PadR family transcriptional regulator: nanobody design

Target, a PadR family transcriptional regulator from Halobacteria: MAQADMTPRQTAPELTAFQRDLLFVIASVGPAKGTTVKGTLEDYYEGEINHGRLYPNLDTLVDSGLITKGQRDKRTNEYDLTARGESVLANRRAWESERLEGVSA

Starting nanobody (numbered sequentially, not by an antibody scheme): EVQLVESGGGLVQAGGSLRLSCAASGSISNIRRMGWYRQAPGKQRVVVASIRRDGSTKYSNSVKGRFTISRDNAKNTVYLQMNSLKPEDTAVYYCWLILKSFGFYWGQGTQVTVSS

Computed backbone of the complex, before any changes:
């Protein structure tokens, strides 16, 4: 049998662009509180991110097992990637590199 | 530019141990996290261990208790101590790092082969 593209599905296969951007931000600044994640992504977007958009999406990533939500103190949550979340980013980077490999300068 | 150089891979019998090393050089003044992923032929990349600058660690369930990641901040080097190796651990192991500036880099990999 020729090499088949048979990959076990242990990661969430469908993330929104916003959720993937959150993963990258958390990879670079985490462990970090939500306001730090928010501010970092706002710098990239050059625009404000609504509180009501941010936190439900962070919770979705927690429920998917891609990030953890810990406590920095009694009133402040702290977010960081799980190993599974790190794997999602590593595979995304590989995919991006492969797509750009045929693009000559 | 960032360079990552892995070493320490090889052939070992099941139950044996190996220690991998990865030295980072270049534009690496603020490394936020380092780690190892492995990739067997035809499979996706699976991060097995990572370590933050403050020393906190994460492991995949498949290696927890058998592998230990550690870091020498002065040398910008990360290590993976692999004990109780199983044939299922056979893969190319790649060192990776993430900079505060969002850069994500990986090395060329080192082969680990575990025979039964």
């Amino acid at each position: 049998m020729a090499q088949a593209d048979m990959t076990p599905r242990q990661t969430a296969p469908e993330l929104t662009a916003f959720q993937r951007d959150l993963l990258f931000v958390i990879a670079s600044v985490g462990p970090a509180k939500g306001t730090t994640v928010k501010g970092t992504l706002e710098d990239y977007y050059e625009g404000e991110i609504n509180h009501g958009r941010l936190y439900p999406n962070l919770d979705t990533l927690v429920d998917s097992g891609l990030i953890t939500k810990g406590q920095r103190d009694k009133r402040t949550n702290e977010y960081d990637l799980t190993a599974r979340g790190e794997s999602v980013l590593a595979n995304r980077r590989a995919w991006e590199s492969e797509r750009l490999e045929g693009v000559s300068a | 530019e960032v360079q990552l150089v892995e070493s320490g891979g090889g052939l070992v019998q099941a139950g044996g141990s190996l220690r991998l090393s990865c030295a980072a050089s270049g534009s690496i003044s603020n490394i936020r996290r380092m780690g190892w992923y492995r990739q067997a032929p035809g499979k996706q990349r699976v991060v097995v261990a990572s370590i933050r600058r403050d020393g906190s660690t994460k492991y995949s369930n498949s290696v927890k208790g058998r592998f230990t990641i550690s870091r020498d901040n002065a040398k910008n080097t990360v290590y993976l101590q692999m004990n109780s190796l199983k044939p299922e651990d056979t893969a190319v192991y790649y060192c990776w790092l993430i900079l505060k500036s969002f850069g994500f880099y990986w090395g060329q990999g080192t082969q680990v082969t575990v025979s039964s």

None of these binders has been made or tested, so all structures and binding effects are predictions.

Computed for the first step, R33→W/R52→N/L99→T: much weaker binding than the starting design, which remains the incumbent. In that design, R33 (CDR1) and R52 (CDR2) both form salt bridges with the target's D80 and E86, while L99 (CDR3) only grazes target S28. The variant has no dependable binding position. Removing both positive charges from an acidic patch is a likely cause, though the three substitutions cannot be separated.

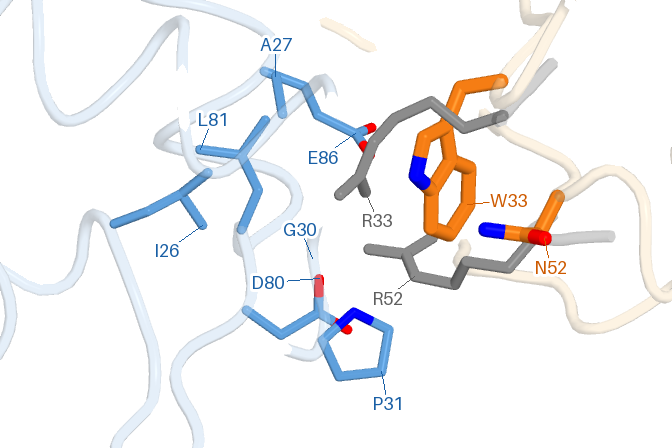
R33→W and R52→N near target I26, A27, D80 and E86, with old side chains in gray, new ones in orange and target residues in blue. Each close-up shows one of several predicted models, with close polar atoms joined by dashes; only those that persist from model to model count as bonds in the text.

The binder is next altered by R52→F alone. Its predicted grip loosens sharply. Besides its salt bridges, R52 hydrogen-bonds to the backbone of target L81. A phenyl ring can do neither job, which probably explains why the model cannot place this variant reliably.

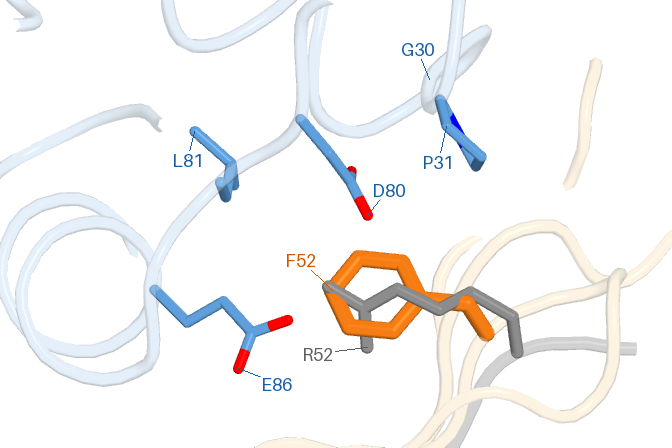
R52→F, laid onto the earlier design's pose, near target D80, L81 and E86.

A quick pass on S50→A/F102→I/F104→I predicts great harm to binding. S50 in CDR2 hydrogen-bonds to target E86. In CDR3, F102 rests against the target's V25, S28 and T40, and F104 against its A90 and R93. The step removes a hydroxyl and trades broad rings for smaller branched side chains; any of these could account for the lack of a convincing complex.

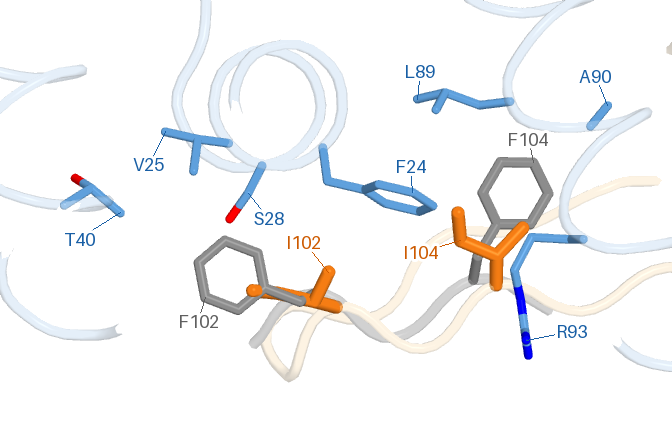
F102→I and F104→I near target V25, S28, T40, A90 and R93.

Computed for R33→W/Y59→L/F104→M: far weaker binding, with no trustworthy pose. R33 supplies charge and also hydrogen-bonds to the target backbone at I26, A27 and G30, where a helix runs into a loop. Tryptophan is unlikely to reproduce that network. However, the F104 ring goes too, as does Y59 in CDR2, which just brushes target A83.

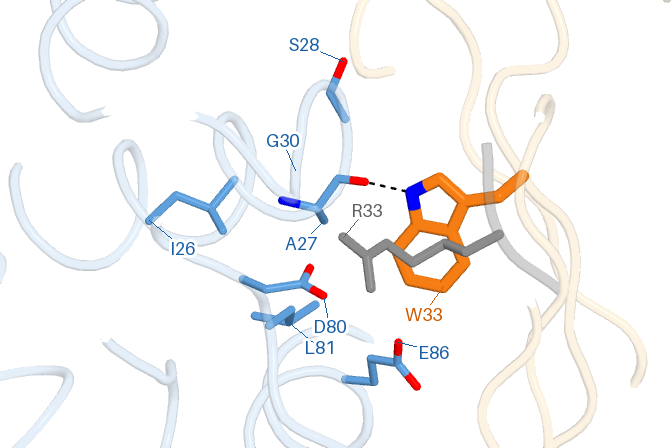
R33→W near target I26, A27, G30, D80 and E86.

With K58→N/K100→R/F104→E, the modelled grip is greatly loosened. K58 (CDR2) lies at the fringe of the target's T68, D80, L81 and A83, and K100 (CDR3) hardly reaches its S28. F104 is the only firm contact changed, and glutamate puts a charge where a ring covered target A90. The variant cannot be placed with confidence.

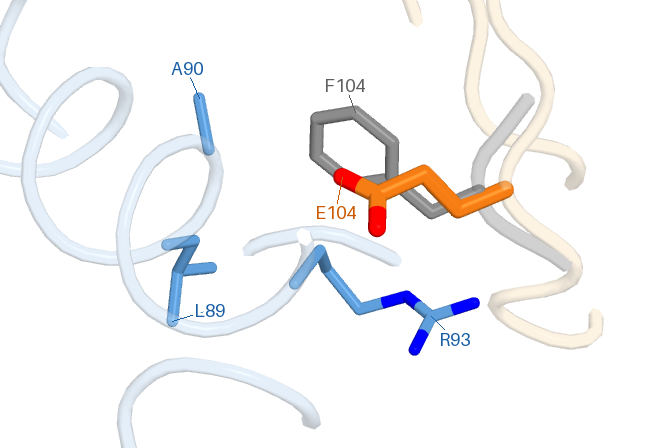
F104→E, laid onto the earlier design's pose, near target L89, A90 and R93.

Taken alone, F104→E is predicted to hurt binding, though less severely. The binder shifts, and E104 hydrogen-bonds to target S87 and lies against S87 and A90, making no salt bridge with target R93. Binder R33 loses its hold on target I26 and A27, and framework R45 loses its hydrogen bond to the target's A90 backbone. The ring thus seems to help seat the whole binder. The milder result also suggests that the lysine substitutions added to the previous step's loss.

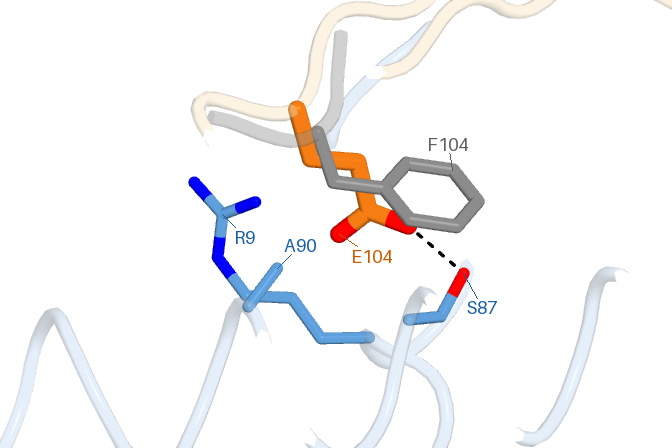
F104→E, with the old binder laid onto the new pose, near target S87 and A90.

Computed for R32→L: much weaker binding. R32 in CDR1 sits against target S28 and hydrogen-bonds to the backbone of S28 and V29. Carbonyls at the end of a helix lack their usual partners and welcome donors. Leucine's side chain has none to offer, a plausible reason that no reliable complex emerges.

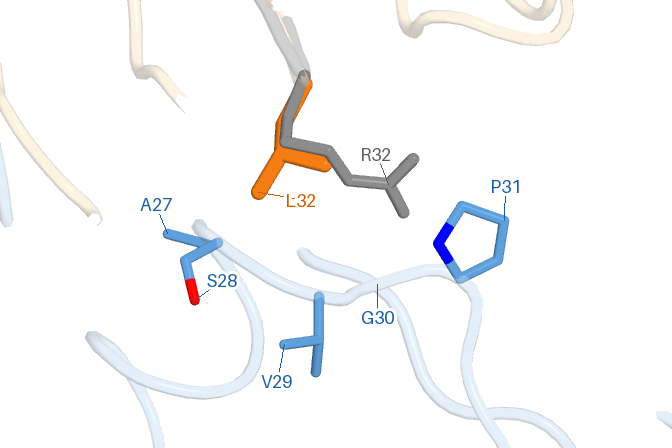
R32→L, laid onto the earlier design's pose, near target S28, V29 and G30.

The substitutions L99→S/F102→R/F104→L loosen the predicted grip drastically, leaving the pose uncertain. L99 contributes little direct contact, so suspicion falls on the CDR3 rings. Arginine brings a charge to the surface around target V25, and leucine offers less area to target A90 and R93. Neither effect is isolated here.

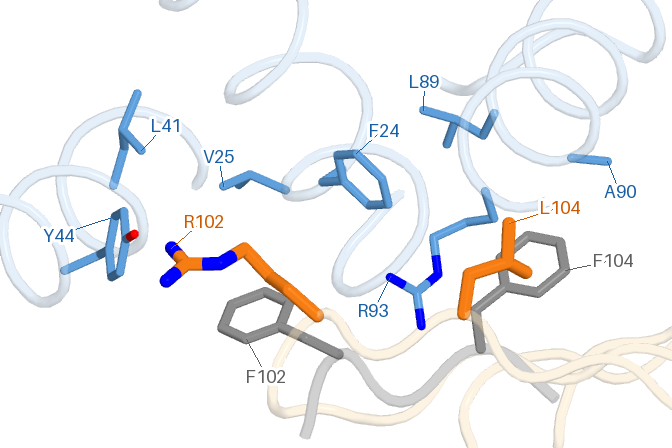
F102→R and F104→L near target F24, V25, A90 and R93.

A quick pass on W96→Y predicts a large loss of binding. W96, at the base of CDR3, lies against target E86, the residue that the binder's R33, S50 and R52 also engage. Tyrosine is aromatic too, but its different shape may fit this crowded spot poorly. With no credible pose for the variant, the contacts cannot settle the cause.

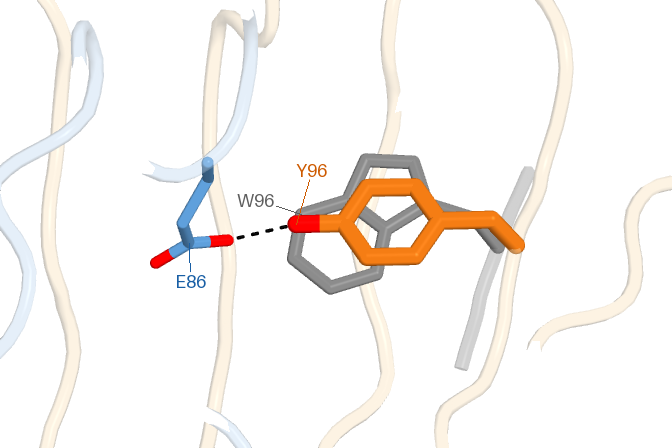
W96→Y beside target E86.

Computed for S50→T: far weaker binding and no well-defined complex. Threonine keeps the hydroxyl that serine offers to target E86, so the polar chemistry does not explain the result. Its extra methyl group may crowd the site or turn the hydroxyl away.

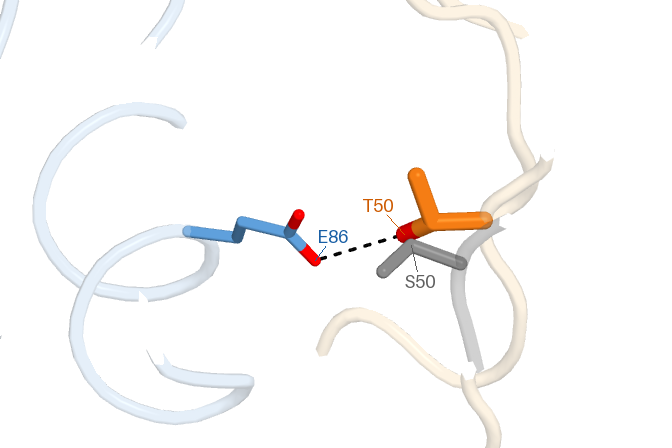
S50→T beside target E86.

The binder is altered by R32→W/R33→T/K58→Q. Its expected grip is much looser, and the model finds no secure placement. Both CDR1 arginines, which bond to the target backbone between I26 and G30, go at once. Threonine is also short and uncharged, so it cannot replace R33's salt bridges to target D80 and E86. These losses probably outweigh the change at the peripheral K58.

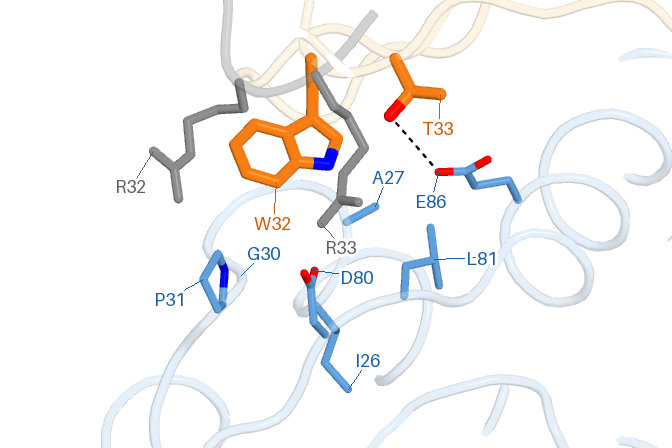
R32→W and R33→T near target I26, A27, G30, D80 and E86.

K58→G/W96→K/I98→W is predicted to hurt binding badly. I98 in CDR3 fits against target A27, where tryptophan may be too large. Lysine at 96 could in principle pair with target E86 but gives up the broad indole surface, and glycine at 58 makes the backbone more flexible. The variant has no reliable pose to distinguish these possibilities.

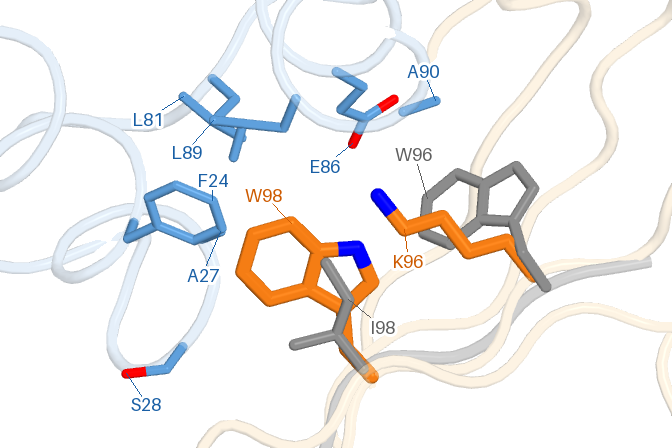
W96→K and I98→W, laid onto the earlier design's pose, near target A27, S28 and E86.

Computed for K58→T: tighter binding, making this the new incumbent. Where lysine only skimmed the target, threonine settles against its T82 and A83, at the start of a helix. A short, branched side chain seems to fit here better than a long, flexible one. The gain comes even though binder R52 loses its salt bridge to target E86 and binder I98 eases away from target A27.

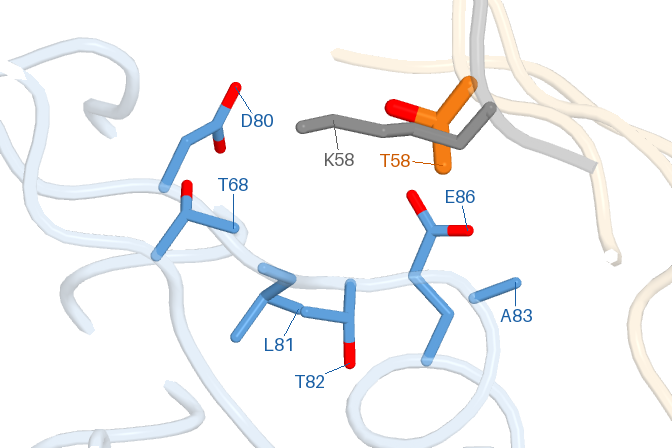
K58→T near target D80, L81, T82 and A83.

On that background, R32→N/R53→S/I98→V tightens the predicted grip further, and all three carry forward into the incumbent. R32 was by now bonding only to the backbone of target S28, whereas N32 reaches that of A27, S28 and G30. This suggests the position needs well-placed hydrogen bonds more than charge. V98 nestles against target A27 and S28, where isoleucine had kept only a faint contact with A27. Position 53 in CDR2 has no lasting target contact before or after.

Elsewhere, binder R52 regains its salt bridge to target E86 and F102 gains contact with target T40, while the K100 backbone loses a hydrogen bond to target S28. No single substitution can be credited with the improvement.

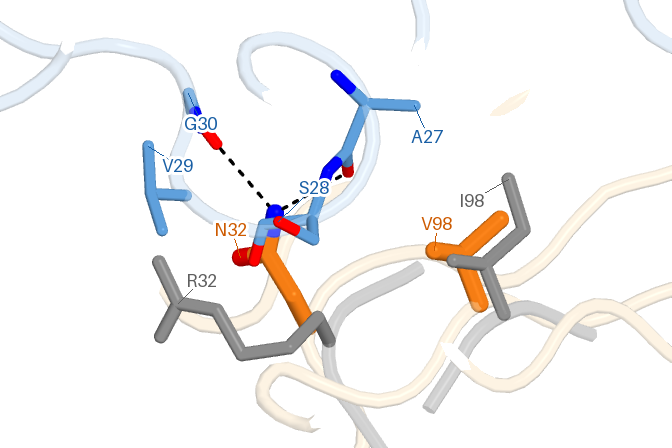
R32→N and I98→V near target A27, S28, V29 and G30.

A quick pass on W96→M predicts weaker binding than the incumbent. Methionine scarcely reaches target E86. The binder's framework Y37 steps in, hydrogen-bonding to E86 and touching target A90, but framework R45 loses its hydrogen bond to A90 and its close fit with target A90 and N91. Since tyrosine also fares poorly at 96, the indole's particular size and shape seem to matter.

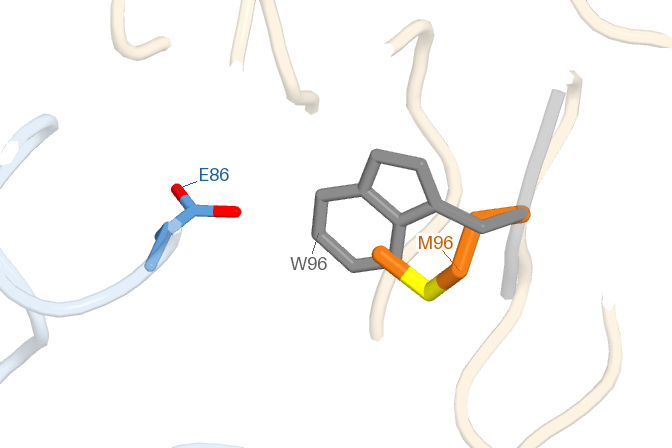
W96→M beside target E86.

Computed for R52→H/V98→I/F104→Q: much weaker binding, without a dependable pose. In the incumbent, R52 leans on target P31 and pairs with target D80 and E86. Histidine is shorter and mostly neutral, so a loss would agree with the phenylalanine result at this position. The step also reverts V98 and removes the F104 ring from target L89, A90 and R93, so the blame may be shared.

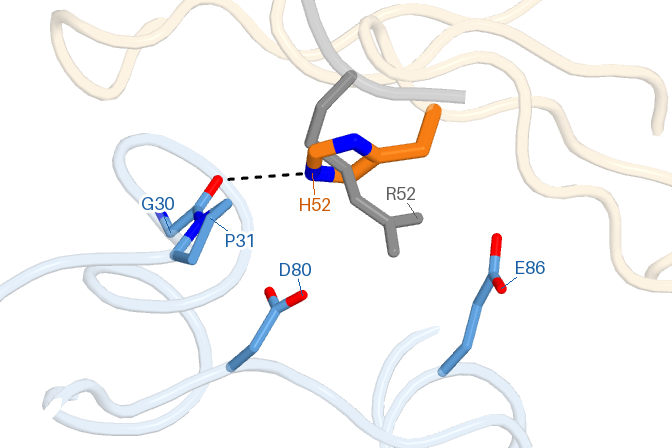
R52→H near target P31, D80 and E86.

The binder is altered by S50→R/T58→Y/W96→K. Its modelled grip is greatly weakened, and its position becomes uncertain. Adding positive charges near target E86 might look attractive, but arginine is far larger than the serine it replaces, and lysine again removes the W96 indole. Tyrosine may also be too bulky for the spot that T58 fills against target T82 and A83.

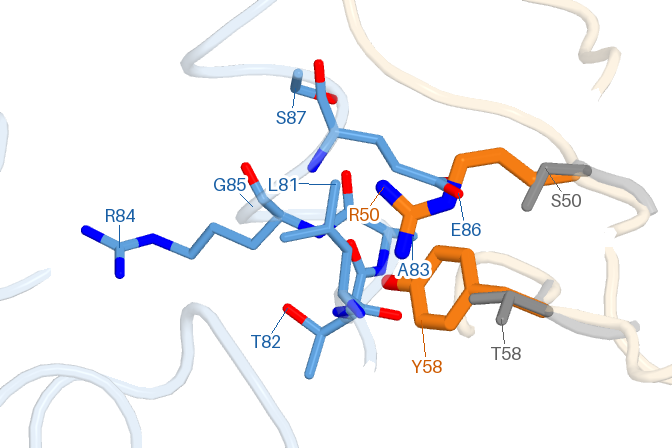
S50→R and T58→Y, laid onto the earlier design's pose, near target T82, A83 and E86.

N32→S/D54→Y/F104→Y appears about neutral for predicted binding, and the incumbent stays. S32 keeps the backbone hydrogen bonds to target A27 and S28, while the one to G30 passes to binder R33. D54 in CDR2 touches target P31 and forms a salt bridge with target R72, but tyrosine there makes no sustained contact. Y104 still covers target A90 and R93, though not L89. A small polar residue at 32 and another aromatic at 104 seem tolerable, although gains and losses could be cancelling.

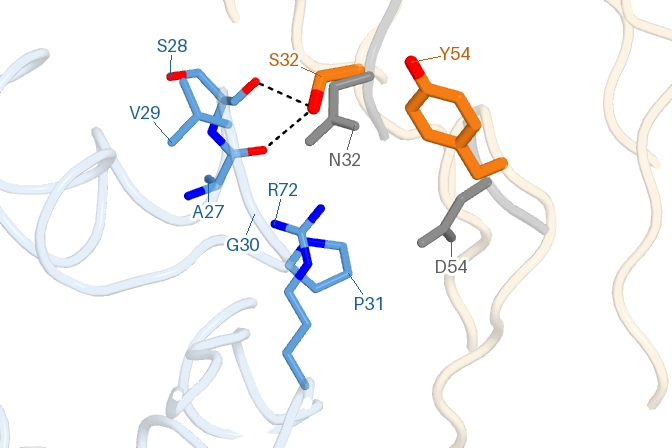
N32→S and D54→Y near target A27, S28, G30, P31 and R72.

The best design overall carries R32→N/R53→S/K58→T/I98→V, has a confidently modelled interface and is predicted to bind far better than the start: EVQLVESGGGLVQAGGSLRLSCAASGSISNINRMGWYRQAPGKQRVVVASIRSDGSTTYSNSVKGRFTISRDNAKNTVYLQMNSLKPEDTAVYYCWLVLKSFGFYWGQGTQVTVSS

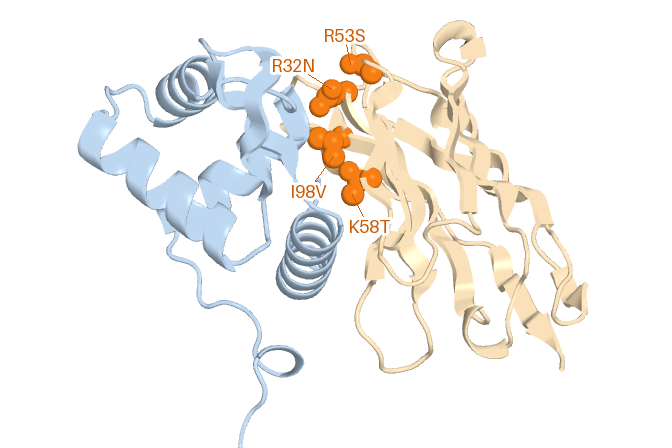
The final complex, with the target in pale blue, the binder in pale orange and side chains that differ from the start as orange spheres.

The predictions favor a binder that meets the target's acidic D80 and E86 with arginines at 33 and 52, supported by serine at 50 and tryptophan at 96. Single substitutions at 50, 52 and 96 all weaken predicted binding, even conservative ones; R33 is only ever changed alongside other residues. The target backbone from I26 to G30 calls for hydrogen-bond donors, supplied by R33 and a polar residue such as asparagine at 32. Compact branched side chains suit position 58, against target T82 and A83, and apparently 98, against target A27 and S28.

The modelled interface also favors aromatic rings at 102, over target V25, S28 and T40, and at 104, over target L89, A90 and R93. Framework Q44, R45, V47 and W106 line the target helix from E86 to S97 and are never varied, while D54's salt bridge to target R72 looks dispensable. The changes to avoid, on these predictions, are removing positive charge from the acidic patch, enlarging position 50, replacing W96, putting leucine at 32 and trading the ring at 104 for an acid.